The site on this target, an integron protein from Sphingomonas, poses a problem of mixed chemistry. It consists mostly of loops, where arginines and acidic side chains lie among alanines, prolines and a few larger hydrophobic groups. A binder has to cover the nonpolar surface without burying charges that lack partners. The starting design is a 63-residue minibinder with two helices.

Target sequence: MRSILLATFLLAGCNFATVESNVQTPDAQETPEALAPSARGVRVGEGGPGFAACQSQARVDGPQAGAGAVPMLDAPFDGAAMVVALPQGAALRVCTRTIDQRWLGVVVPREGVDCGVDARLDRPRTYAGPCASGWIAANAVRLTG

Starting binder: QIIIIIILITIEQRLDQYFYQREQQIRQNNPNDPELERRLRQTADRVYDIFDRISRIIIRLLQ

Predicted starting complex, target first:
Amino acid sequence: MRSILLATFLLAGCNFATVESNVQTPDAQETPEALAPSARGVRVGEGGPGFAACQSQARVDGPQAGAGAVPMLDAPFDGAAMVVALPQGAALRVCTRTIDQRWLGVVVPREGVDCGVDARLDRPRTYAGPCASGWIAANAVRLTG
Amino acid sequence: QIIIIIILITIEQRLDQYFYQREQQIRQNNPNDPELERRLRQTADRVYDIFDRISRIIIRLLQ
Repeated sequence: MRSILLATFLLAGCNFATVESNVQTPDAQETPEALAPSARGVRVGEGGPGFAACQSQARVDGPQAGAGAVPMLDAPFDGAAMVVALPQGAALRVCTRTIDQRWLGVVVPREGVDCGVDARLDRPRTYAGPCASGWIAANAVRLTG
Repeated sequence: QIIIIIILITIEQRLDQYFYQREQQIRQNNPNDPELERRLRQTADRVYDIFDRISRIIIRLLQ
């Protein structure tokens, strides 16, 4: 019962009707410094409109971190490129996680900047705000709220 | 039930590998064409959106 119906659902996504044209800056030059877009975007709003776009708060606090920084990667697997190295105790907002739960998709708050992660979204979407986002090993993070 | 979760994990990993490798290939073969890379990212975003929606429904039904 379960196998054939699953394949059929892939074609019915309403996303085709939504033109996901990114907000395009007229780009010019490129830019940014370390904030290259990740190869796999971090989805936000998965809890629905009753919850913040990134529901959980956390800090870098993993047993593997030791005294060093923990890498935030541009995709949720070992060997992906590093977006930024995060120091111990760095505050994070957790937005999603992989199905095997080994990786958290996070946004790194930046002082003075509204990352948009407290907003309530009517549908899930890929994070496109001004703060860094990426993937960090779940065992290097402690949830605080 | 466990088999279905393993299938979903495998699909997720294969999608991650596929889009990551394609992005690297595009950068190597078309270094001055940012439009191709942008189109790949848009396609990937749509595919992951569909996959995430379907996988969450399936996981909820297994509870």

All structures and binding effects here are computed rather than measured, and they may be mistaken.

Mutating binder Pro34 to Glu and Arg56 to Tyr greatly weakens predicted binding to the target. Both lie in helix 2, where Pro34 has no steady target contact and Arg56 only grazes target Glu46. The variant cannot be placed reliably, so its contacts are unknown. Losing a positive charge near that glutamate may matter, as may replacing a proline that constrains the backbone.

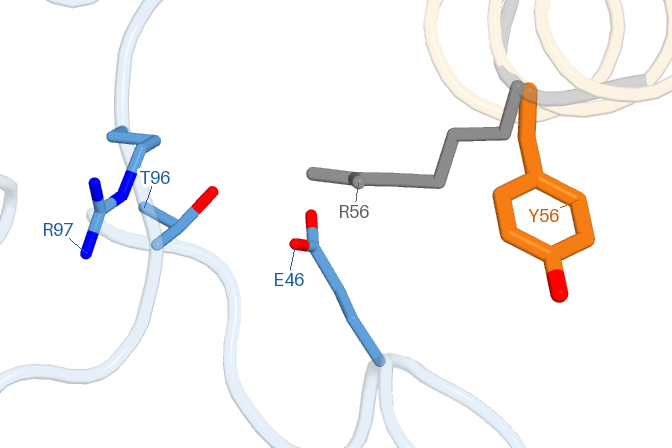
Arg56 to Tyr, overlaid on the earlier pose near target Glu46, Thr96 and Arg97, with the old side chain gray, the new one orange and target residues blue. Here and below, any dashes link polar atoms that lie close in one sampled model; only those that persist from model to model count as bonds in the text.

If the starting binder is edited by Ile4 to Gln and Tyr20 to Ile, it is expected to bind much less strongly. In helix 1, Ile4 has no regular partner, but Tyr20 rests against target Ala39, Asp74, Ala75, Phe77 and Ala80 and hydrogen-bonds to the Ala81 backbone. Isoleucine has neither the broad ring nor the hydroxyl. That is the likelier cause, though no dependable pose emerges to confirm it.

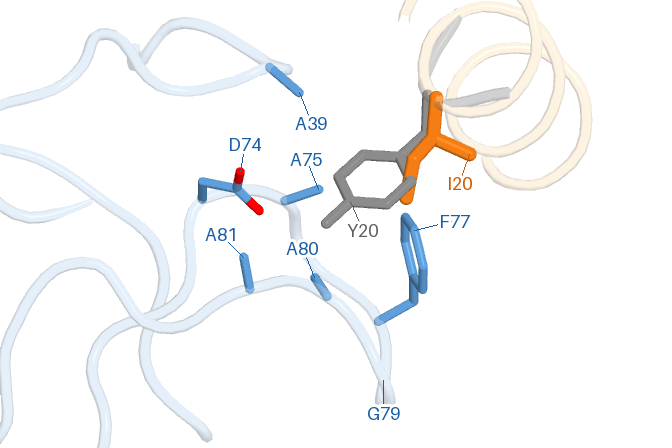
Tyr20 to Ile, overlaid on the earlier pose near target Asp74, Phe77 and Ala81.

In comparison to the running best, the binder carrying Arg41 to Asn and Ile59 to Tyr shows a loss of predicted affinity. Both helix 2 positions keep their contacts, 41 against target Pro37 and 59 faintly against Ile99. The binder shifts, however: its Asp52 loses a salt bridge to target Arg40, and its Glu12 approaches the like charge of target Asp100. The cost may therefore be indirect.

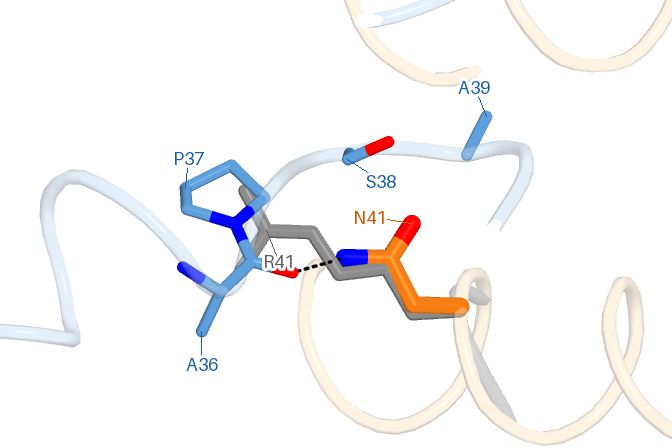
Arg41 to Asn in the new pose, beside target Ala36, Pro37, Ser38 and Ala39.

Under Arg38 to Glu and Asp52 to Glu, computed affinity holds roughly steady. Binder position 38 has no lasting contact in either form. Although the pose moves, Glu52 repeats the aspartate's salt bridges to target Arg40 and Arg43 and stays near the negative Glu46. A longer acid apparently strikes the same balance of attraction and repulsion. The starting design remains the running best.

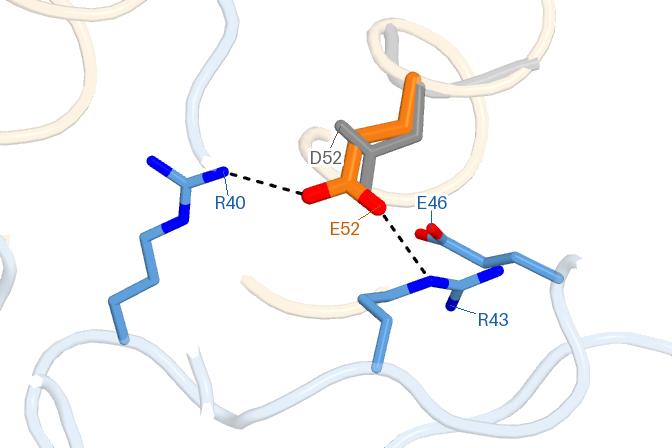
Asp52 to Glu among target Arg40, Arg43 and Glu46.

Quick pass on Phe51 to Ile and Ile54 to Val: the pair seems to hurt modelled binding. Binder Phe51 lies against target Ile99 and Ile54 brushes target Phe9, while neither smaller replacement holds a contact. The pose shifts too, separating binder Asp52 from target Arg40. Reduced hydrophobic cover on Ile99 is a plausible cause, though the mutations are not separated.

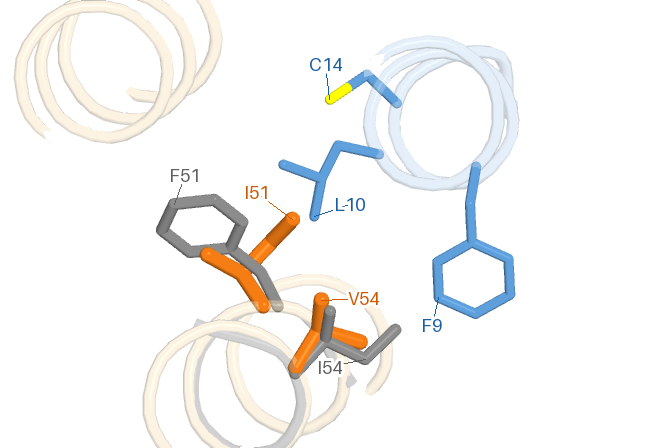
Phe51 to Ile and Ile54 to Val in the new pose, with target Phe9, Leu10 and Cys14.

For Val47 to Thr with Asp52 to Asn, the direction of predicted binding is upward. Binder position 47 stays out of contact. Asn52 gives up the salt bridges to target Arg40 and Arg43 but hydrogen-bonds to Glu46, since an amide can donate to a carboxylate that aspartate would repel. In the shifted pose, binder Leu40 and Ala44 settle against target Ala39. Both mutations enter the running best.

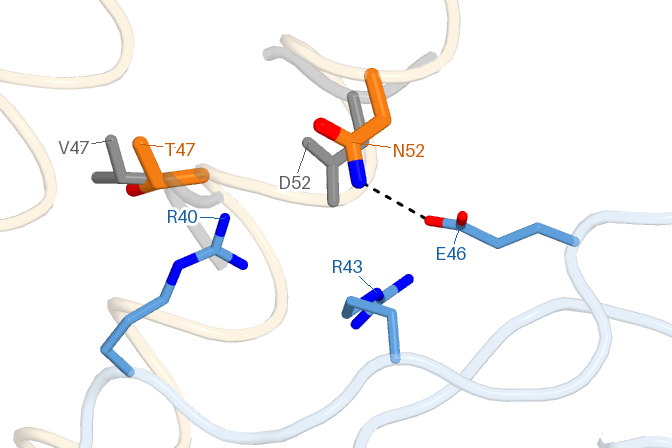
Asp52 to Asn and Val47 to Thr, with target Arg40, Arg43 and Glu46.

Reverting Asn52 to Asp weakens predicted binding. The aspartate regains a salt bridge to target Arg43, but like-charge proximity replaces the hydrogen bond to Glu46, and binder Leu40 and Ala44 leave target Ala39. Because Thr47 stays, this variant isolates position 52. Suiting the glutamate appears to be worth more here than pairing with the arginine, and Asn52 is retained.

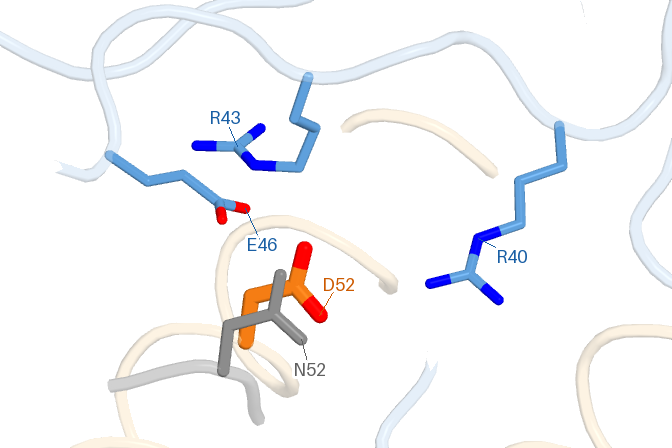
Asn52 to Asp among target Arg40, Arg43 and Glu46.

If the binder is edited by Ser55 to Leu, it is expected to bind far less strongly. This helix 2 serine just reaches target Ile99. A leucine might seem a natural partner for that hydrophobic neighbor, yet the variant has no trustworthy bound position. There may be too little room for the larger side chain.

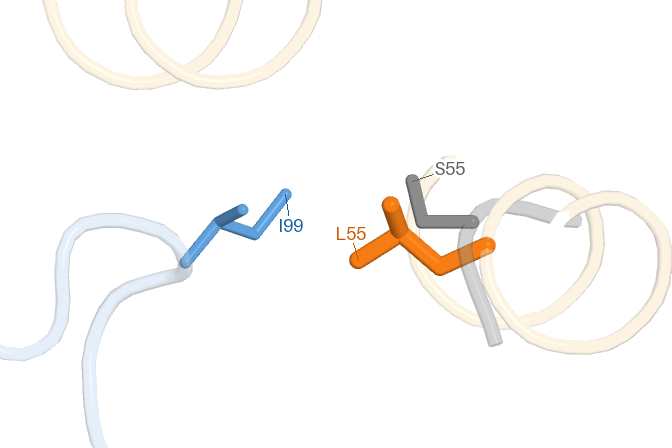
Ser55 to Leu, overlaid on the earlier pose beside target Ile99.

Compared with the running best, the binder carrying Asp16 to Val and Tyr48 to Asp shows a large loss of computed affinity. The original residues meet target Arg40 from different helices, Asp16 through a salt bridge and Tyr48 through packing. Asp16 also touches target Pro76 and Phe77. The new geometry is uncertain, but an acid at 48 apparently cannot make up for removing both the existing charge pair and the ring.

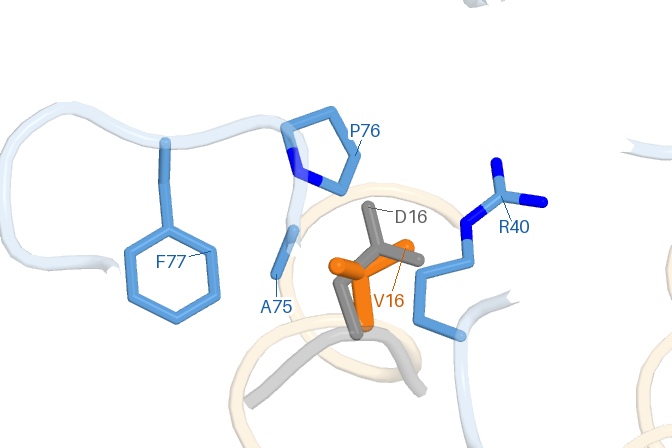
Asp16 to Val, overlaid on the earlier pose near target Arg40, Pro76 and Phe77.

Under Glu12 to Arg and Arg41 to Glu, predicted affinity goes down sharply. Binder Glu12 forms a salt bridge with target Arg40, lies against Thr98 and Ile99, and hydrogen-bonds to the Ile99 backbone. Binder Arg41 only skims the target loop from Pro37 to Ala39. No reliable complex results. Arginine at 12 would face a like charge, which makes it the stronger suspect.

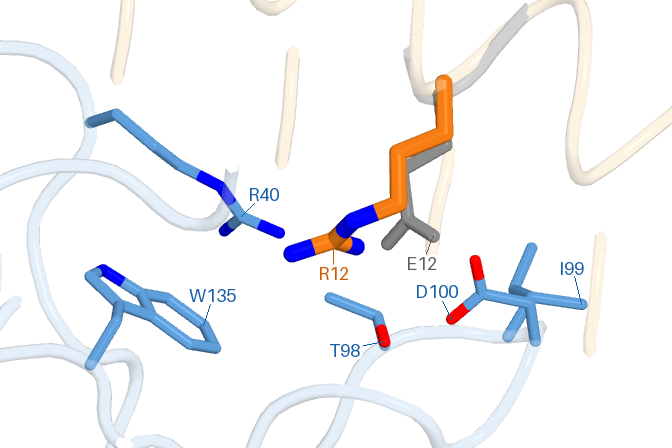
Glu12 to Arg, overlaid on the earlier pose near target Arg40, Thr98, Ile99 and Asp100.

Quick pass on Phe19 to Ile and Glu23 to Leu: the pair seems about neutral for predicted binding. In helix 1, position 19 stays marginally in touch with target Ala39. Leu23 keeps the glutamate's packing against Ala39 but loses its hydrogen bond to that backbone and its contact with target Ser38. As the pose moves, binder Tyr20 gains contact with Ala39, perhaps offsetting the losses. Neither mutation is kept.

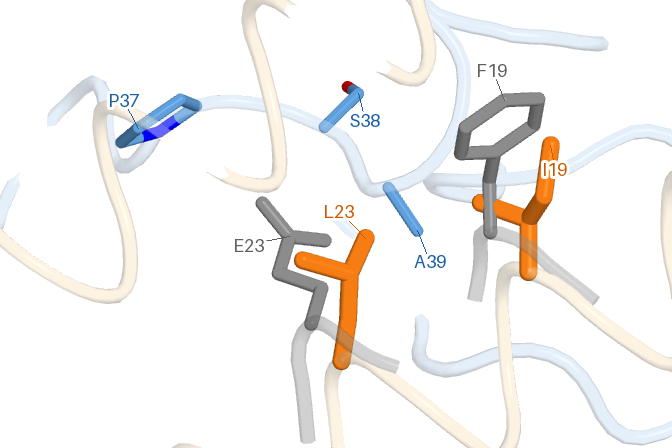
Glu23 to Leu and Phe19 to Ile beside target Pro37, Ser38 and Ala39.

For Ile7 to Arg, the direction of modelled binding is upward. Neither side chain holds a target contact at this helix 1 position, so although the pose shifts, the contacts do not explain the gain. A charged residue may suit a position outside the interface better than a hydrophobic one. Arg7 joins the running best.

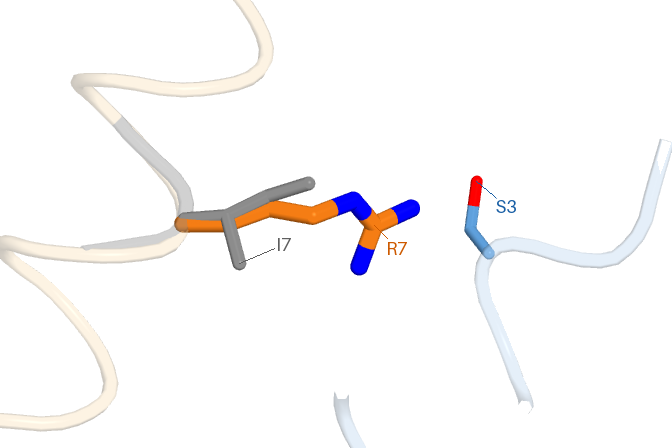
Ile7 to Arg in the new pose, with target Ser3.

Mutating Gln42 to Arg and Ile54 to Val greatly strengthens predicted binding. Binder Gln42 has a glancing contact with target Gln24 that Arg42 lacks, and position 54 has no steady partner before or after. Binder Asp45 even loses its salt bridge to target Arg43, leaving the improvement unexplained by contacts. Val54 also appears in an earlier, weaker variant, and neither mutation can take sole credit. Both are carried forward.

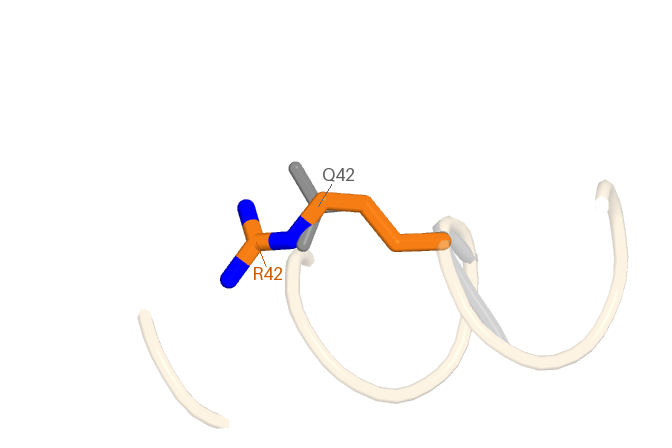
Gln42 to Arg in the new pose, with no target residue near enough to draw.

If this binder is edited by Tyr20 to Lys and Leu40 to Asn, it is expected to bind much less strongly. Lys20 makes a salt bridge to target Asp74 and still meets Phe77, but loses the tyrosine's contacts with Ser38, Ala75, Ala80 and the Ala81 backbone. Binder Asn40 grazes target Ala39, which the leucine no longer steadily reaches. A charge pair seems a poor exchange for the ring's broad fit, though position 40 may share the cost.

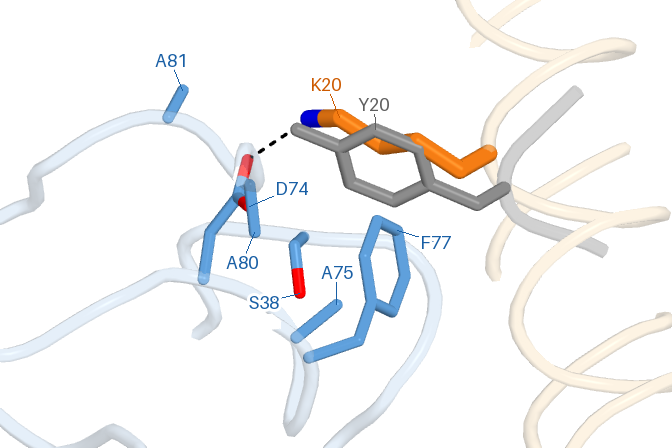
Tyr20 to Lys among target Ser38, Asp74, Phe77 and Ala81.

Against the running best, the binder carrying Glu12 to Asn and Tyr20 to Glu shows a steep loss of predicted affinity. With no credible pose, the explanation rests on the old contacts. Asn12 is shorter and neutral, so it cannot keep the salt bridge to target Arg40. Glu20 removes the ring and would put an acid beside target Asp74, the tyrosine's hydrogen-bond partner. Either could be damaging.

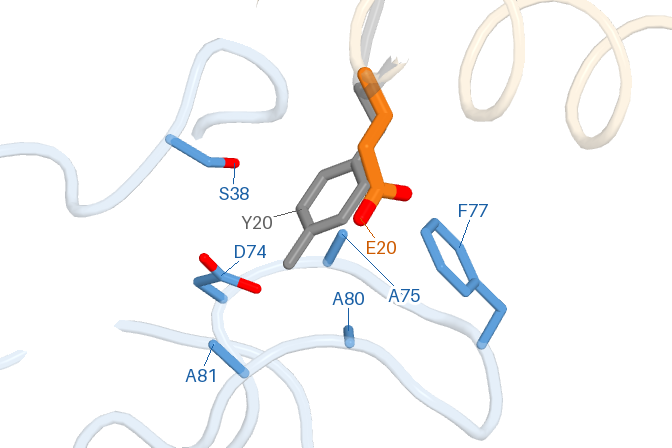
Tyr20 to Glu, overlaid on the earlier pose near target Asp74, Phe77 and Ala81.

Under Ser55 to Asn and Arg56 to Ala, computed affinity drops a long way. Asn55 sits more fully against target Ile99 than serine does. In the running best, however, Arg56 forms a salt bridge with target Glu46 and a hydrogen bond with Thr96, and alanine makes neither. The pose also shifts, taking binder Tyr20 and Glu23 off target Ser38. Both the lost arginine and the added bulk at 55 may contribute.

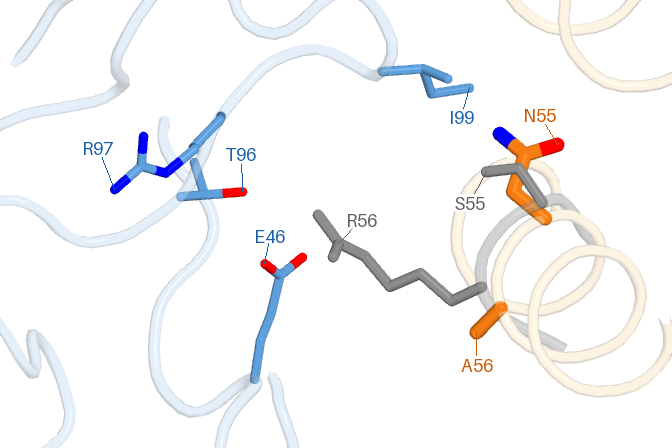
Arg56 to Ala and Ser55 to Asn, with target Glu46, Thr96, Arg97 and Ile99.

Quick pass on Tyr48 to Phe: it seems to hurt predicted binding. Either ring lies against target Arg40, and binder Asp16 even gains packing there. Only the hydroxyl is removed, so that group appears useful, perhaps for its polarity beside a charged side chain. The contacts themselves do not show why.

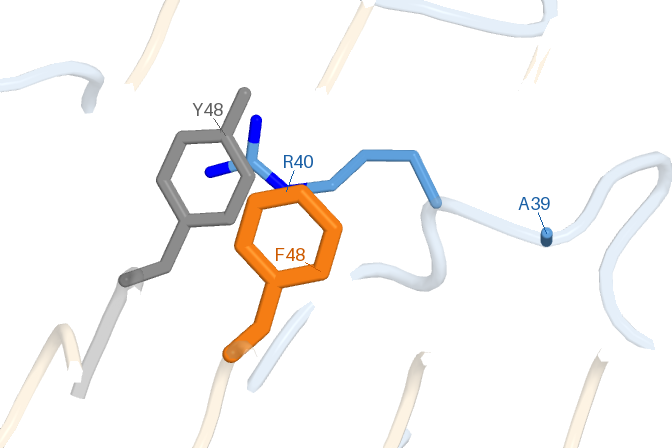
Tyr48 to Phe beside target Ala39 and Arg40.

For binder Leu40 to Val, the direction of predicted binding is steeply downward. Neither residue has a steady target contact, yet the pose moves: binder Tyr20 and Glu23 leave target Ser38, and Glu23 loses its hydrogen bond to the target's Ala39 backbone. Valine branches close to the main chain and favors helices less than leucine, so it may disturb how the binder presents its interface.

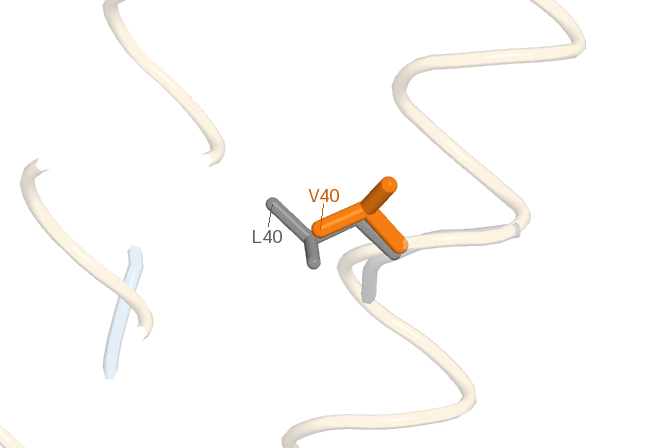
Leu40 to Val in the new pose, with no target residue near enough to draw.

Mutating Thr10 to Ile and Arg56 to Tyr greatly weakens modelled binding. Binder position 10 stays out of contact, while Tyr56 loses the arginine's links to target Glu46 and Thr96. In the altered pose, binder Tyr20 also parts from target Ser38 and Asp74. Every variant replacing Arg56 fares much worse, which suggests that its charge and reach matter, although each carries a second mutation.

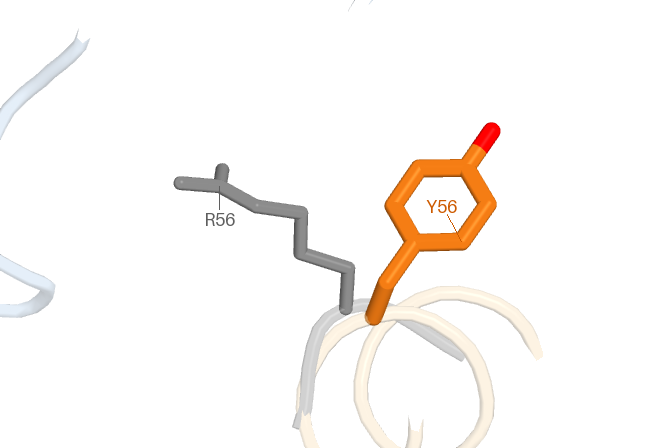
Arg56 to Tyr in the new pose, with no target residue near enough to draw.

The best design overall carries Ile7 to Arg, Gln42 to Arg, Val47 to Thr, Asp52 to Asn and Ile54 to Val. It is predicted to bind far better than the start, with a confidently modelled interface.

Final binder: QIIIIIRLITIEQRLDQYFYQREQQIRQNNPNDPELERRLRRTADRTYDIFNRVSRIIIRLLQ

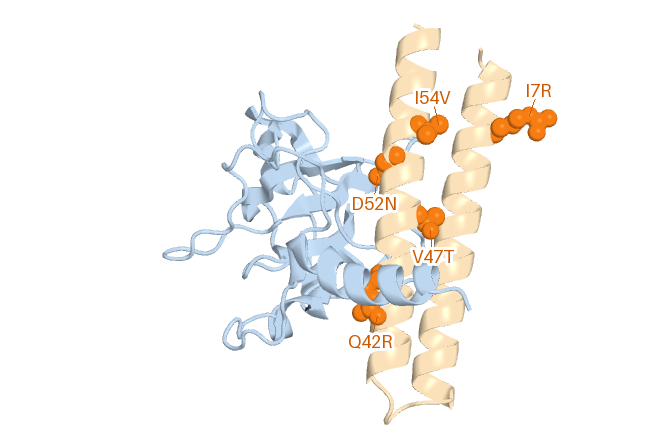
The whole final complex, with the target pale blue, the binder pale orange and side chains that differ from the start as orange spheres.

On helix 1, the predictions favor acids at 12 and 16 to pair with target Arg40, and a tyrosine at 20 to lie across the target loop from Asp74 to Ala81 and hydrogen-bond to it. Binder Ile9 adds packing against target Ile99, while position 23 meets target Ala39 as either glutamate or leucine.

On helix 2, they favor tyrosine over phenylalanine at 48, against target Arg40, and neutral asparagine over aspartate at 52, beside target Glu46. Single mutations support both choices. Paired mutations suggest keeping an aromatic ring at 51 for target Ile99 and arginine at 56 for target Glu46 and Thr96. Binder Arg41 holds the target loop from Ala36 to Ala39, Asp45 hydrogen-bonds to target Thr126, and Asp49 pairs with target Arg43.

The predictions argue against leucine at binder position 55, valine at 40, and trading the Tyr20 ring for a charge. They also favor keeping Arg7 and the Arg42 and Val54 pair, although none makes steady contact. Because opposite charges sit close together on this target, any charged binder residue at the interface needs judging against all its neighbors, including those it would repel.